Student: What surface of the target, a bacterial 4-oxalocrotonate tautomerase, does this antibody Fv cover?

Target: MPFVTLTVRKPKTAEFKDKVFAAVHAALVATGVPDTDRFQRVLELDAADFRYDSHYPDVTTTRTDDFVLIEIVWSVGRSVKVKKKLLAELMDHLRASGFDPENVMVVFKETNWENWSFAGGRILHT

Starting Fv: VH: EVQLLESGGGLVQPGGSLRLSCAASGFTDDDYHMAWVRQAPGKGLEWVSLLLGGFGSMYYADSVKGRFTISRDNSKNTLFLQMNRLRVEDTAVYFCVRFPRDRGLMFELWGRGTLVTVSS VL: DIQMTQSPSTLSASVGDRVTMTCRASQTTGKNLAWYQQKPGKAPKLLIYQISKLHSGIPSRFSGSGSGTEFTLTISSLQPDDVATYYCQQGYRGATFGLGTKVEIK

Predicted structure:
């Protein structure tokens, strides 16, 4: 069950945010996530409150005000191969949408089953 | 060996419609992206539309947005381009293209093309 | 949009010559740059992808190089079969082709 957070600088259009949300979801589905398994949010910050280096460590362009940080919280057990597939799919969708792939940073955050409660204080599969 | 075969080109008046087809002569699955790329007579190449594998996301060049629709029939290994409200500047050879996922937009396998002529 | 400028427009050389042509992008393409060969009446054929990777079945006399915004296609020893128009294409943000370099034999 992935939980996706986008962090961006203000302002961004609904179209900009929708394209990124759609790209991330499509990439997750490509790795076997069910289409109905969609939990997403966006955090929009003033530029002074969201800082990032323009080039570190290996950016081939320059990070701009259109930089997007994507955090994906999901269950443990996915290999590096699965993560690479997700990243490749995500970059294909972003390129097709006209986004600069170097403006997108992804962080995976993994946690065990027992750390998820979706409703009612219940832990599934325990 | 996979081959791509385009059809449906022809002569049409401005404002008319055409539907292009692209048949794949091999297994076509969700592991590949598809595209339409066009070339006006004596001119360079222009990307028209993309259909990405997996989720099936569709993308269009600004010059054709709202007029052209890309689609696929997976049961028949066929890609389509519905072209509406055609203009003289849409006159071109239209190529069907297949390319791998996760390699960027690099157009690996091309069909032979089908000519669309938009003229009064 | 990333604009692609190819030079020269036309290039004449003798069989056996080393031939180079350039492609310049209005902004960086990352590593998503490809080269295509097109003969009259035929579809383009992929030669080089990701700047310098030779596509399957392409003769080793073709090579690509460059980075950032400037890229070069080289034919180490021109053959009669290499008479064609060559296009560069960025696949970094959408897809954009150059206008081509036509290669002829003197």
């Amino acid at each position: 069950m992935p939980f996706v957070t986008l962090t961006v600088r203000k302002p961004k259009t609904a179209e900009f945010k929708d394209k990124v949300f759609a790209a991330v979801h499509a990439a997750l589905v490509a790795t076997g996530v069910p289409d109905t398994d969609r939990f997403q949010r966006v955090l929009e910050l003033d530029a002074a409150d969201f800082r990032y280096d323009s080039h570190y460590p290996d950016v081939t362009t320059t990070r701009t005000d259109d930089f997007v940080l994507i955090e994906i919280v999901w269950s443990v057990g996915r290999s590096v191969k699965v993560k690479k597939k997700l990243l490749a799919e995500l970059m294909d969708h972003l390129r097709a949408s006209g986004f600069d792939p170097e403006n997108v940073m992804v962080v995976f955050k993994e946690t065990n089953w027992e750390n998820w409660s979706f409703a009612g204080g219940r832990i599934l599969h325990t | 060996e996979v081959q791509l075969l385009e059809s449906g080109g022809g002569l049409v008046q401005p404002g008319g419609s055409l539907r292009l087809s692209c048949a794949a002569s091999g297994f076509t699955d969700d592991d590949y992206h598809m595209a339409w790329v066009r070339q006006a007579p004596g001119k360079g190449l222009e990307w028209v539309s993309l259909l990405l594998g997996g989720f099936g996301s569709m993308y269009y060049a600004d010059s054709v947005k709202g007029r052209f629709t890309i689609s696929r029939d997976n049961s028949k290994n066929t890609l389509f381009l519905q072209m509406n409200r055609l203009r003289v500047e849409d006159t071109a050879v239209y190529f069907c293209v297949r390319f791998p996922r996760d390699r960027g937009l690099m157009f690996e396998l091309w069909g032979r093309g089908t000519l669309v002529t938009v003229s009064s | 949009d990333i604009q692609m400028t190819q030079s020269p427009s036309t290039l004449s050389a003798s069989v056996g010559d080393r031939v180079t042509m350039t492609c310049r992008a209005s902004q960086t393409t990352g590593k998503n740059l490809a080269w295509y060969q097109q003969k009259p009446g035929k579809a383009p054929k992929l030669l080089i992808y990701q700047i310098s990777k030779l596509h399957s079945g392409i003769p080793s006399r073709f090579s690509g190089s460059g980075s950032g915004t400037e890229f070069t296609l080289t034919i180490s020893s021109l053959q009669p079969d290499d008479v064609a128009t060559y296009y560069c294409q960025q696949g970094y943000r959408g897809a954009t082709f150059g206008l081509g370099t036509k290669v002829e034999i003197k």

Tutor: It covers a helix, the loop that follows it and part of a second helix. The heavy chain (HC) lies against the helices, with HC Phe55 on target His25, Ala26 and Val29, while the light chain (LC) mainly meets the loop around target Asp100. Numbering is sequential along each chain. All structures and binding effects here are predictions from modelled interfaces, not measurements. Each trial is compared with the reference, the best design so far.

Student: What does HC Y59H, in CDR-H2, do in the first trial?

Tutor: It is predicted to be deleterious. HC Tyr59 rests against target Ala96 and Ser97, and the histidine variant cannot be placed reliably. A smaller, more polar ring may cover that end of the helix less well. The starting design remains the reference.

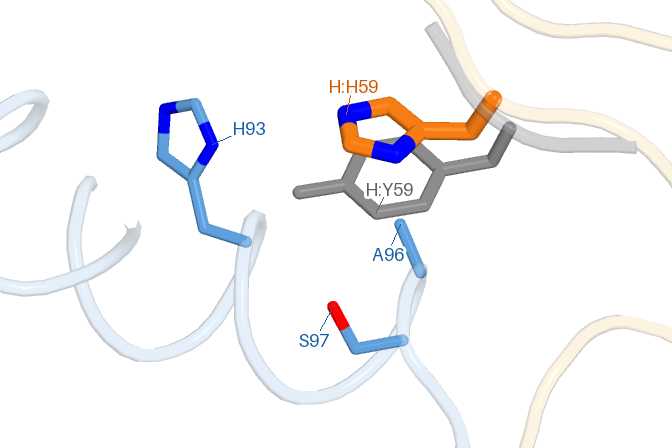
HC Y59H is overlaid on the reference pose near target His93, Ala96 and Ser97, with the old side chain gray, the new one orange and target residues blue. The close-ups each come from a single predicted structure, whose polar contacts are dashed; the text follows the consensus of the predictions, so the two can differ.

Student: How about LC G91R with LC Y92D, both in CDR-L3?

Tutor: The calculation disfavors the pair, so it is dropped. LC Gly91 only grazes target Arg95, while LC Tyr92 hydrogen-bonds to target Asp100 and packs against it and Pro101. The variant's binding geometry is uncertain. Each edit could put a charge beside a like charge, arginine by Arg95 and aspartate by Asp100, but their effects cannot be separated.

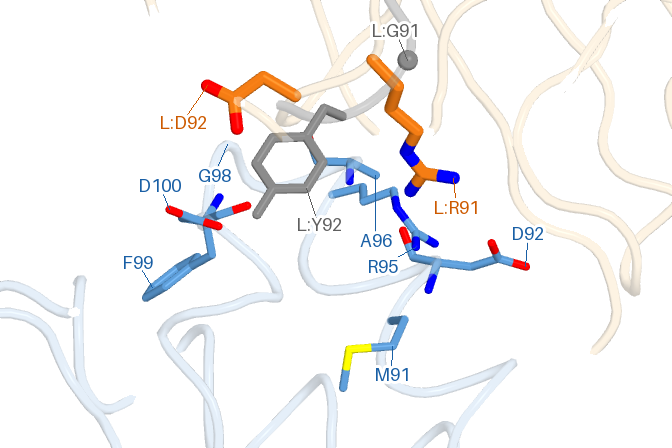
LC G91R and Y92D are overlaid on the reference pose near target Arg95, Phe99 and Asp100.

Student: And LC T28V with LC G30N, in CDR-L1?

Tutor: Together they are expected to hurt, and neither is kept. LC Thr28 touches target Thr61, whereas LC Gly30 has no lasting contact. Valine removes a hydroxyl and asparagine restricts the backbone more than glycine does. With no dependable model of the complex, either could be responsible.

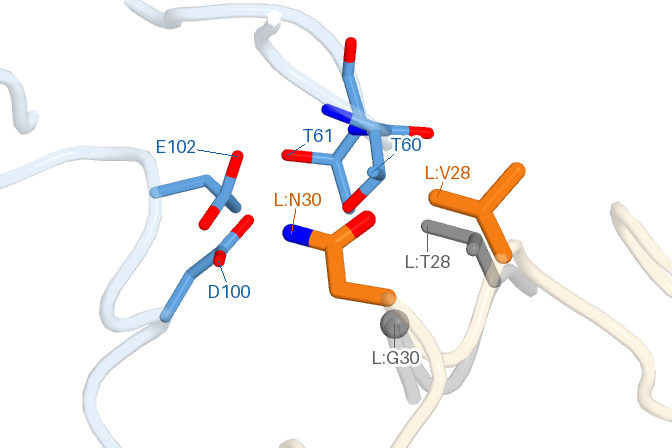
LC T28V and G30N are overlaid on the reference pose near target Thr60, Thr61 and Glu102.

Student: What comes of HC L52F in CDR-H2 with LC K31N in CDR-L1?

Tutor: This is computed to be favorable and becomes the reference. HC Leu52 packs against target His93, and phenylalanine extends that contact to Asp92 and Ala96, although HC His33 loses its hydrogen bond to target Asp92. LC position 31 makes no consistent contact before or after. A broad ring covering more helix is a plausible explanation, but the trial does not isolate it.

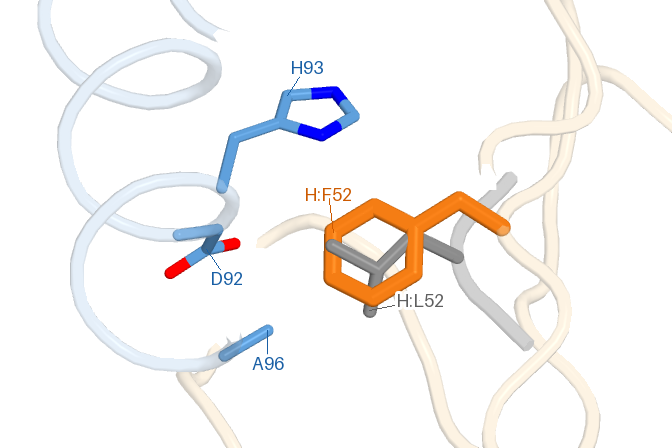
HC L52F is shown with target Asp92, His93 and Ala96.

Student: Suppose CDR-L3 takes LC Y92F and LC R93Y?

Tutor: That is predicted to be strongly deleterious, and the reference stands. Phenylalanine lacks the hydroxyl that LC Tyr92 can offer target Asp100. LC Arg93 hydrogen-bonds to the backbone of target Gly98 and lies along Phe99 and Asp100, so replacing it also removes a positive charge beside an acid. No trustworthy pose emerges, but I infer that this loop needs polar partners.

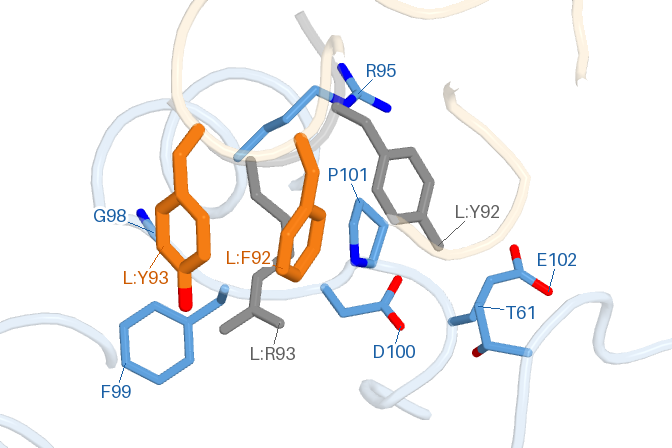
LC Y92F and R93Y are shown with the target loop from Gly98 to Glu102.

Student: What about HC R101Y, in CDR-H3?

Tutor: It is expected to help, and it is carried forward. HC Arg101 forms a salt bridge with target Glu89, whereas tyrosine lies against Lys85, Ala88 and Glu89. Elsewhere, HC Asp31 gains a salt bridge to target Lys85, HC His33 hydrogen-bonds to target Glu89, and HC Leu105 packs against target Asp92. A like-charge approach between HC Lys65 and target Lys19 also disappears. The ring probably suits the alanine and the hydrocarbon stems of its charged neighbours, while other binder residues take over the polar pairing.

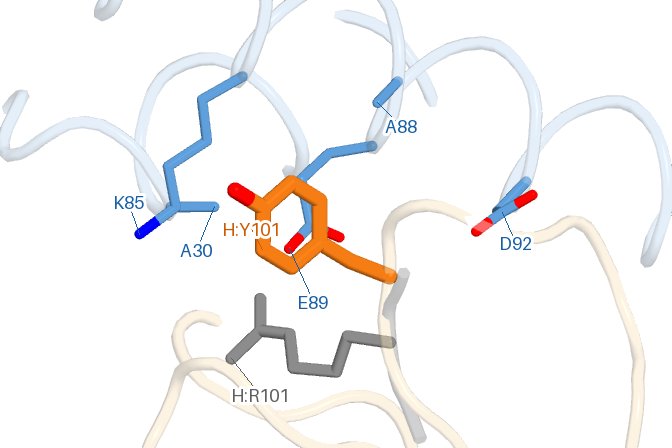
HC R101Y is shown with target Lys85, Ala88, Glu89 and Asp92.

Student: How do LC G30N and LC N32W fare together in CDR-L1?

Tutor: They are strongly disfavored by the calculation and are discarded. In the reference, LC Gly30 has no regular target partner and LC Asn32 just brushes target Arg95. Both replacements add bulk, but the variant's placement is too uncertain to show which matters.

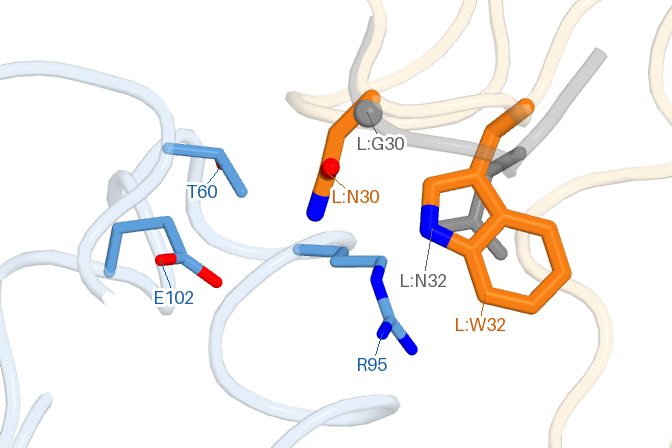
LC G30N and N32W are shown with target Thr60, Arg95 and Glu102.

Student: And LC G30N by itself?

Tutor: Alone it is computed to be highly unfavorable, so the glycine stays. Contacts do not explain this, since the glycine makes no steady ones and the variant has no reliable pose. CDR-L1 may need glycine's backbone freedom here, which would fit both earlier pairs containing this edit.

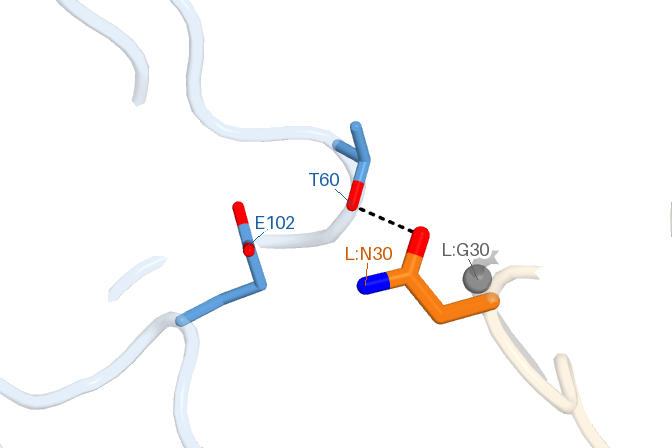
LC G30N is shown with target Thr60 and Glu102.

Student: What happens with HC P100S in CDR-H3, plus LC N32W and LC G91S?

Tutor: The combination is expected to hurt considerably and is not adopted. HC Pro100 only skims target Asp92, as LC Asn32 and LC Gly91 do target Arg95. The new complex cannot be modelled with confidence. Losing a proline and a glycine could reshape their loops, and tryptophan could crowd its neighbours, but no single edit can be blamed.

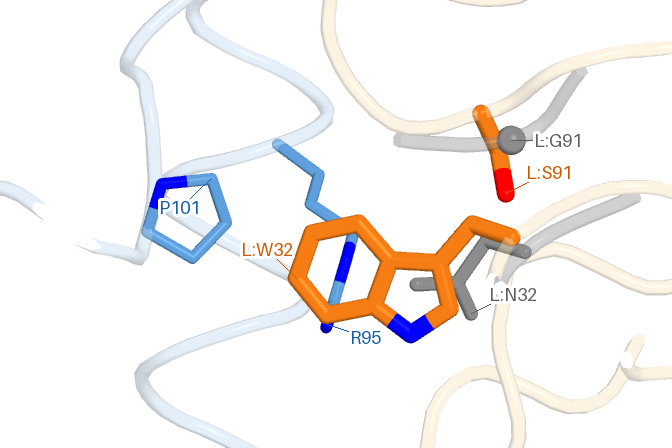
LC N32W and G91S are overlaid on the reference pose near target Arg95 and Pro101.

Student: What about HC D29L in CDR-H1 with HC G54T in CDR-H2?

Tutor: The prediction is deleterious, leaving the reference unchanged. HC position 29 has no stable contact with either side chain. HC Thr54 reaches target Ala30, where glycine had no steady partner. However, HC Asp31 loses its salt bridge to target Lys85, and HC Tyr101 comes away from target Lys85 and Ala88. Those losses appear to outweigh the new contact.

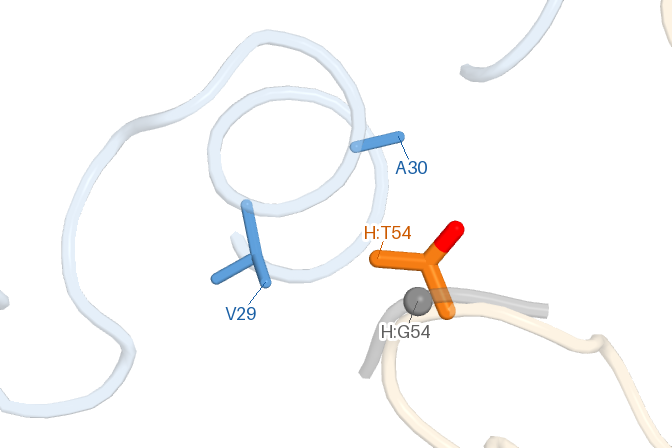
HC G54T is shown with target Val29 and Ala30.

Student: And if HC G54T is paired with LC N32W?

Tutor: The calculation disfavors that heavily, so it is set aside. The variant has no convincing pose, so neither a threonine contact nor a replacement for the slight touch of LC Asn32 on target Arg95 can be established. This pairing says little about threonine itself.

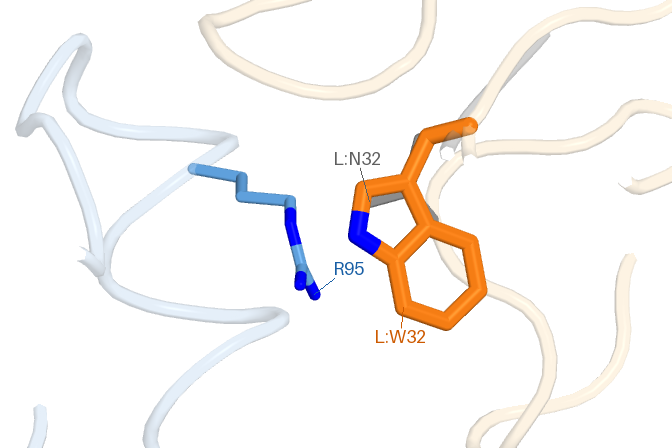
LC N32W is shown with target Arg95 in the variant that also carries HC G54T.

Student: What does LC N32W do alone?

Tutor: It is predicted to be severely deleterious, and asparagine remains. Tryptophan can stack on arginine in general, but here the faint contact with target Arg95 gives way to an unresolved arrangement. The rigid double ring may not fit. That could be enough to account for the combinations containing it, without clearing the other edits.

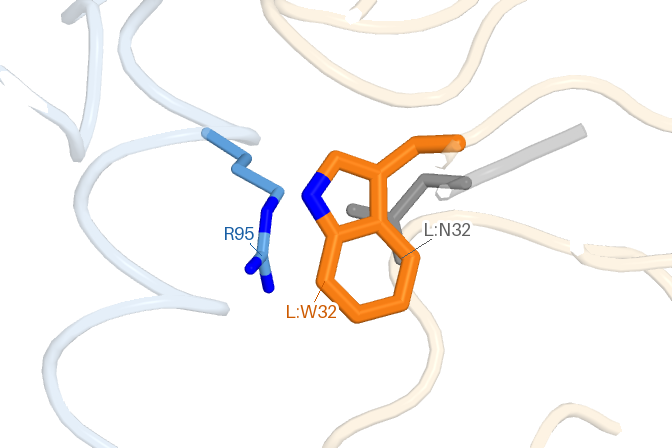
LC N32W on its own is shown with target Arg95.

Student: How does HC F52Y, in CDR-H2, turn out?

Tutor: It is computed to be very unfavorable, so phenylalanine is retained. HC Phe52 sits against target Asp92, His93 and Ala96, and adding just a hydroxyl leaves no well-defined pose. Since both leucine and phenylalanine pack here, the site may lack room or a hydrogen-bond partner for a polar tip.

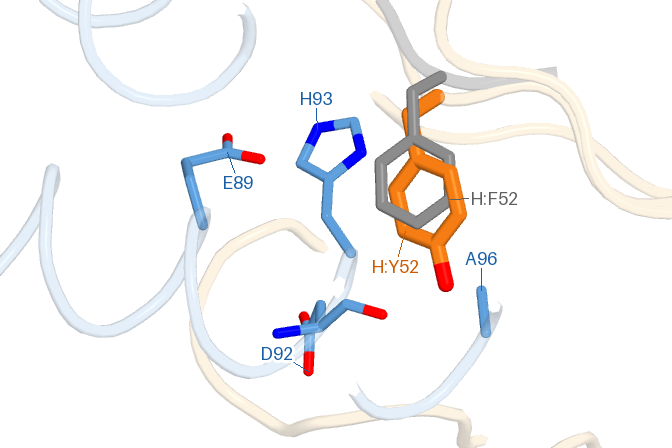
HC F52Y is overlaid on the reference pose near target Glu89, Asp92, His93 and Ala96.

Student: What about LC N32Q in CDR-L1, with LC Y92H and LC G94L in CDR-L3?

Tutor: This set is predicted to be beneficial and becomes the reference. LC Gln32 packs against target Arg95, which asparagine hardly reached, perhaps because it adds length without tryptophan's rigid bulk. LC His92 keeps tyrosine's hydrogen bond to target Asp100 and its contact with Pro101, though it no longer packs on Asp100. LC Leu94 preserves glycine's backbone hydrogen bond to target Arg95 and adds packing against Gly98. Meanwhile, HC Tyr59 loses a hydrogen bond to target His93. The gain belongs to the edits as a group.

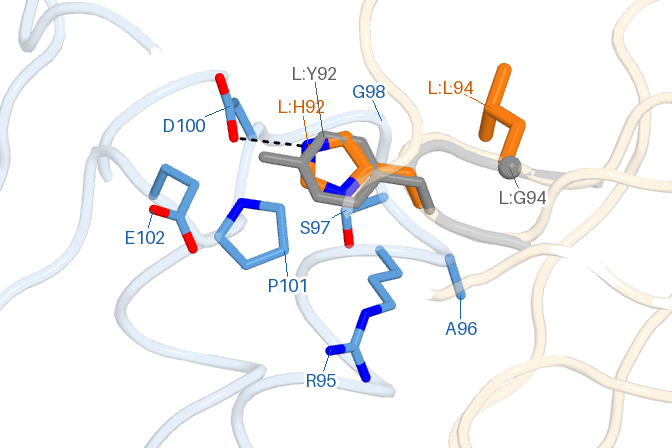
LC Y92H and G94L are shown with target Arg95, Gly98, Asp100 and Pro101.

Student: Which design is best overall?

Tutor: That last one, carrying HC L52F and R101Y with LC K31N, N32Q, Y92H and G94L. It is computed to be far more favorable than the start, with moderate confidence in the modelled interface.

Final Fv: VH: EVQLLESGGGLVQPGGSLRLSCAASGFTDDDYHMAWVRQAPGKGLEWVSLLFGGFGSMYYADSVKGRFTISRDNSKNTLFLQMNRLRVEDTAVYFCVRFPYDRGLMFELWGRGTLVTVSS VL: DIQMTQSPSTLSASVGDRVTMTCRASQTTGNQLAWYQQKPGKAPKLLIYQISKLHSGIPSRFSGSGSGTEFTLTISSLQPDDVATYYCQQGHRLATFGLGTKVEIK

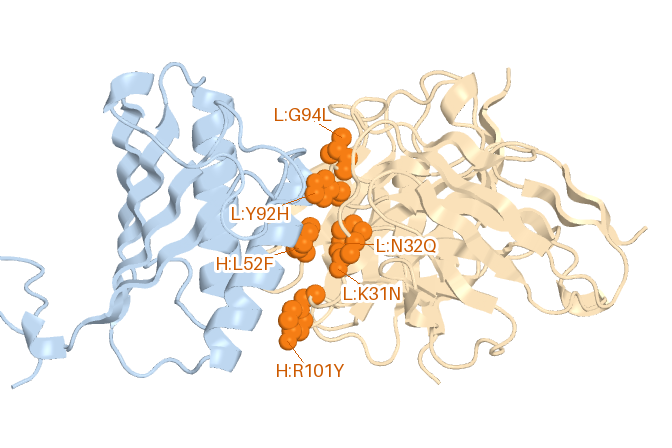
The whole final complex is shown with the target pale blue, the binder pale orange and side chains that differ from the start as orange spheres.

Student: So what does this target want from a binder?

Tutor: The predictions favor aromatic rings across its helices: HC Tyr101 on target Lys85, Ala88 and Glu89, HC Phe52 and Tyr59 around target His93 and Ala96, and HC Phe55 on the second helix. HC Leu105 adds nonpolar packing, while HC Asp31 and His33 supply polar partners for target Lys85 and Glu89.

From target Arg95 into the loop, they favor hydrogen bonding backed by packing: a flexible glutamine at LC 32, a ring able to bond with target Asp100 at LC 92, arginine at LC 93, and leucine with its backbone bond intact at LC 94.

They argue against tyrosine at HC 52, histidine at HC 59, asparagine in place of LC Gly30 and tryptophan at LC 32. Less certainly, because those edits come in pairs, they discourage like charges beside target Arg95 and Asp100, or stripping the loop of its hydrogen-bond partners.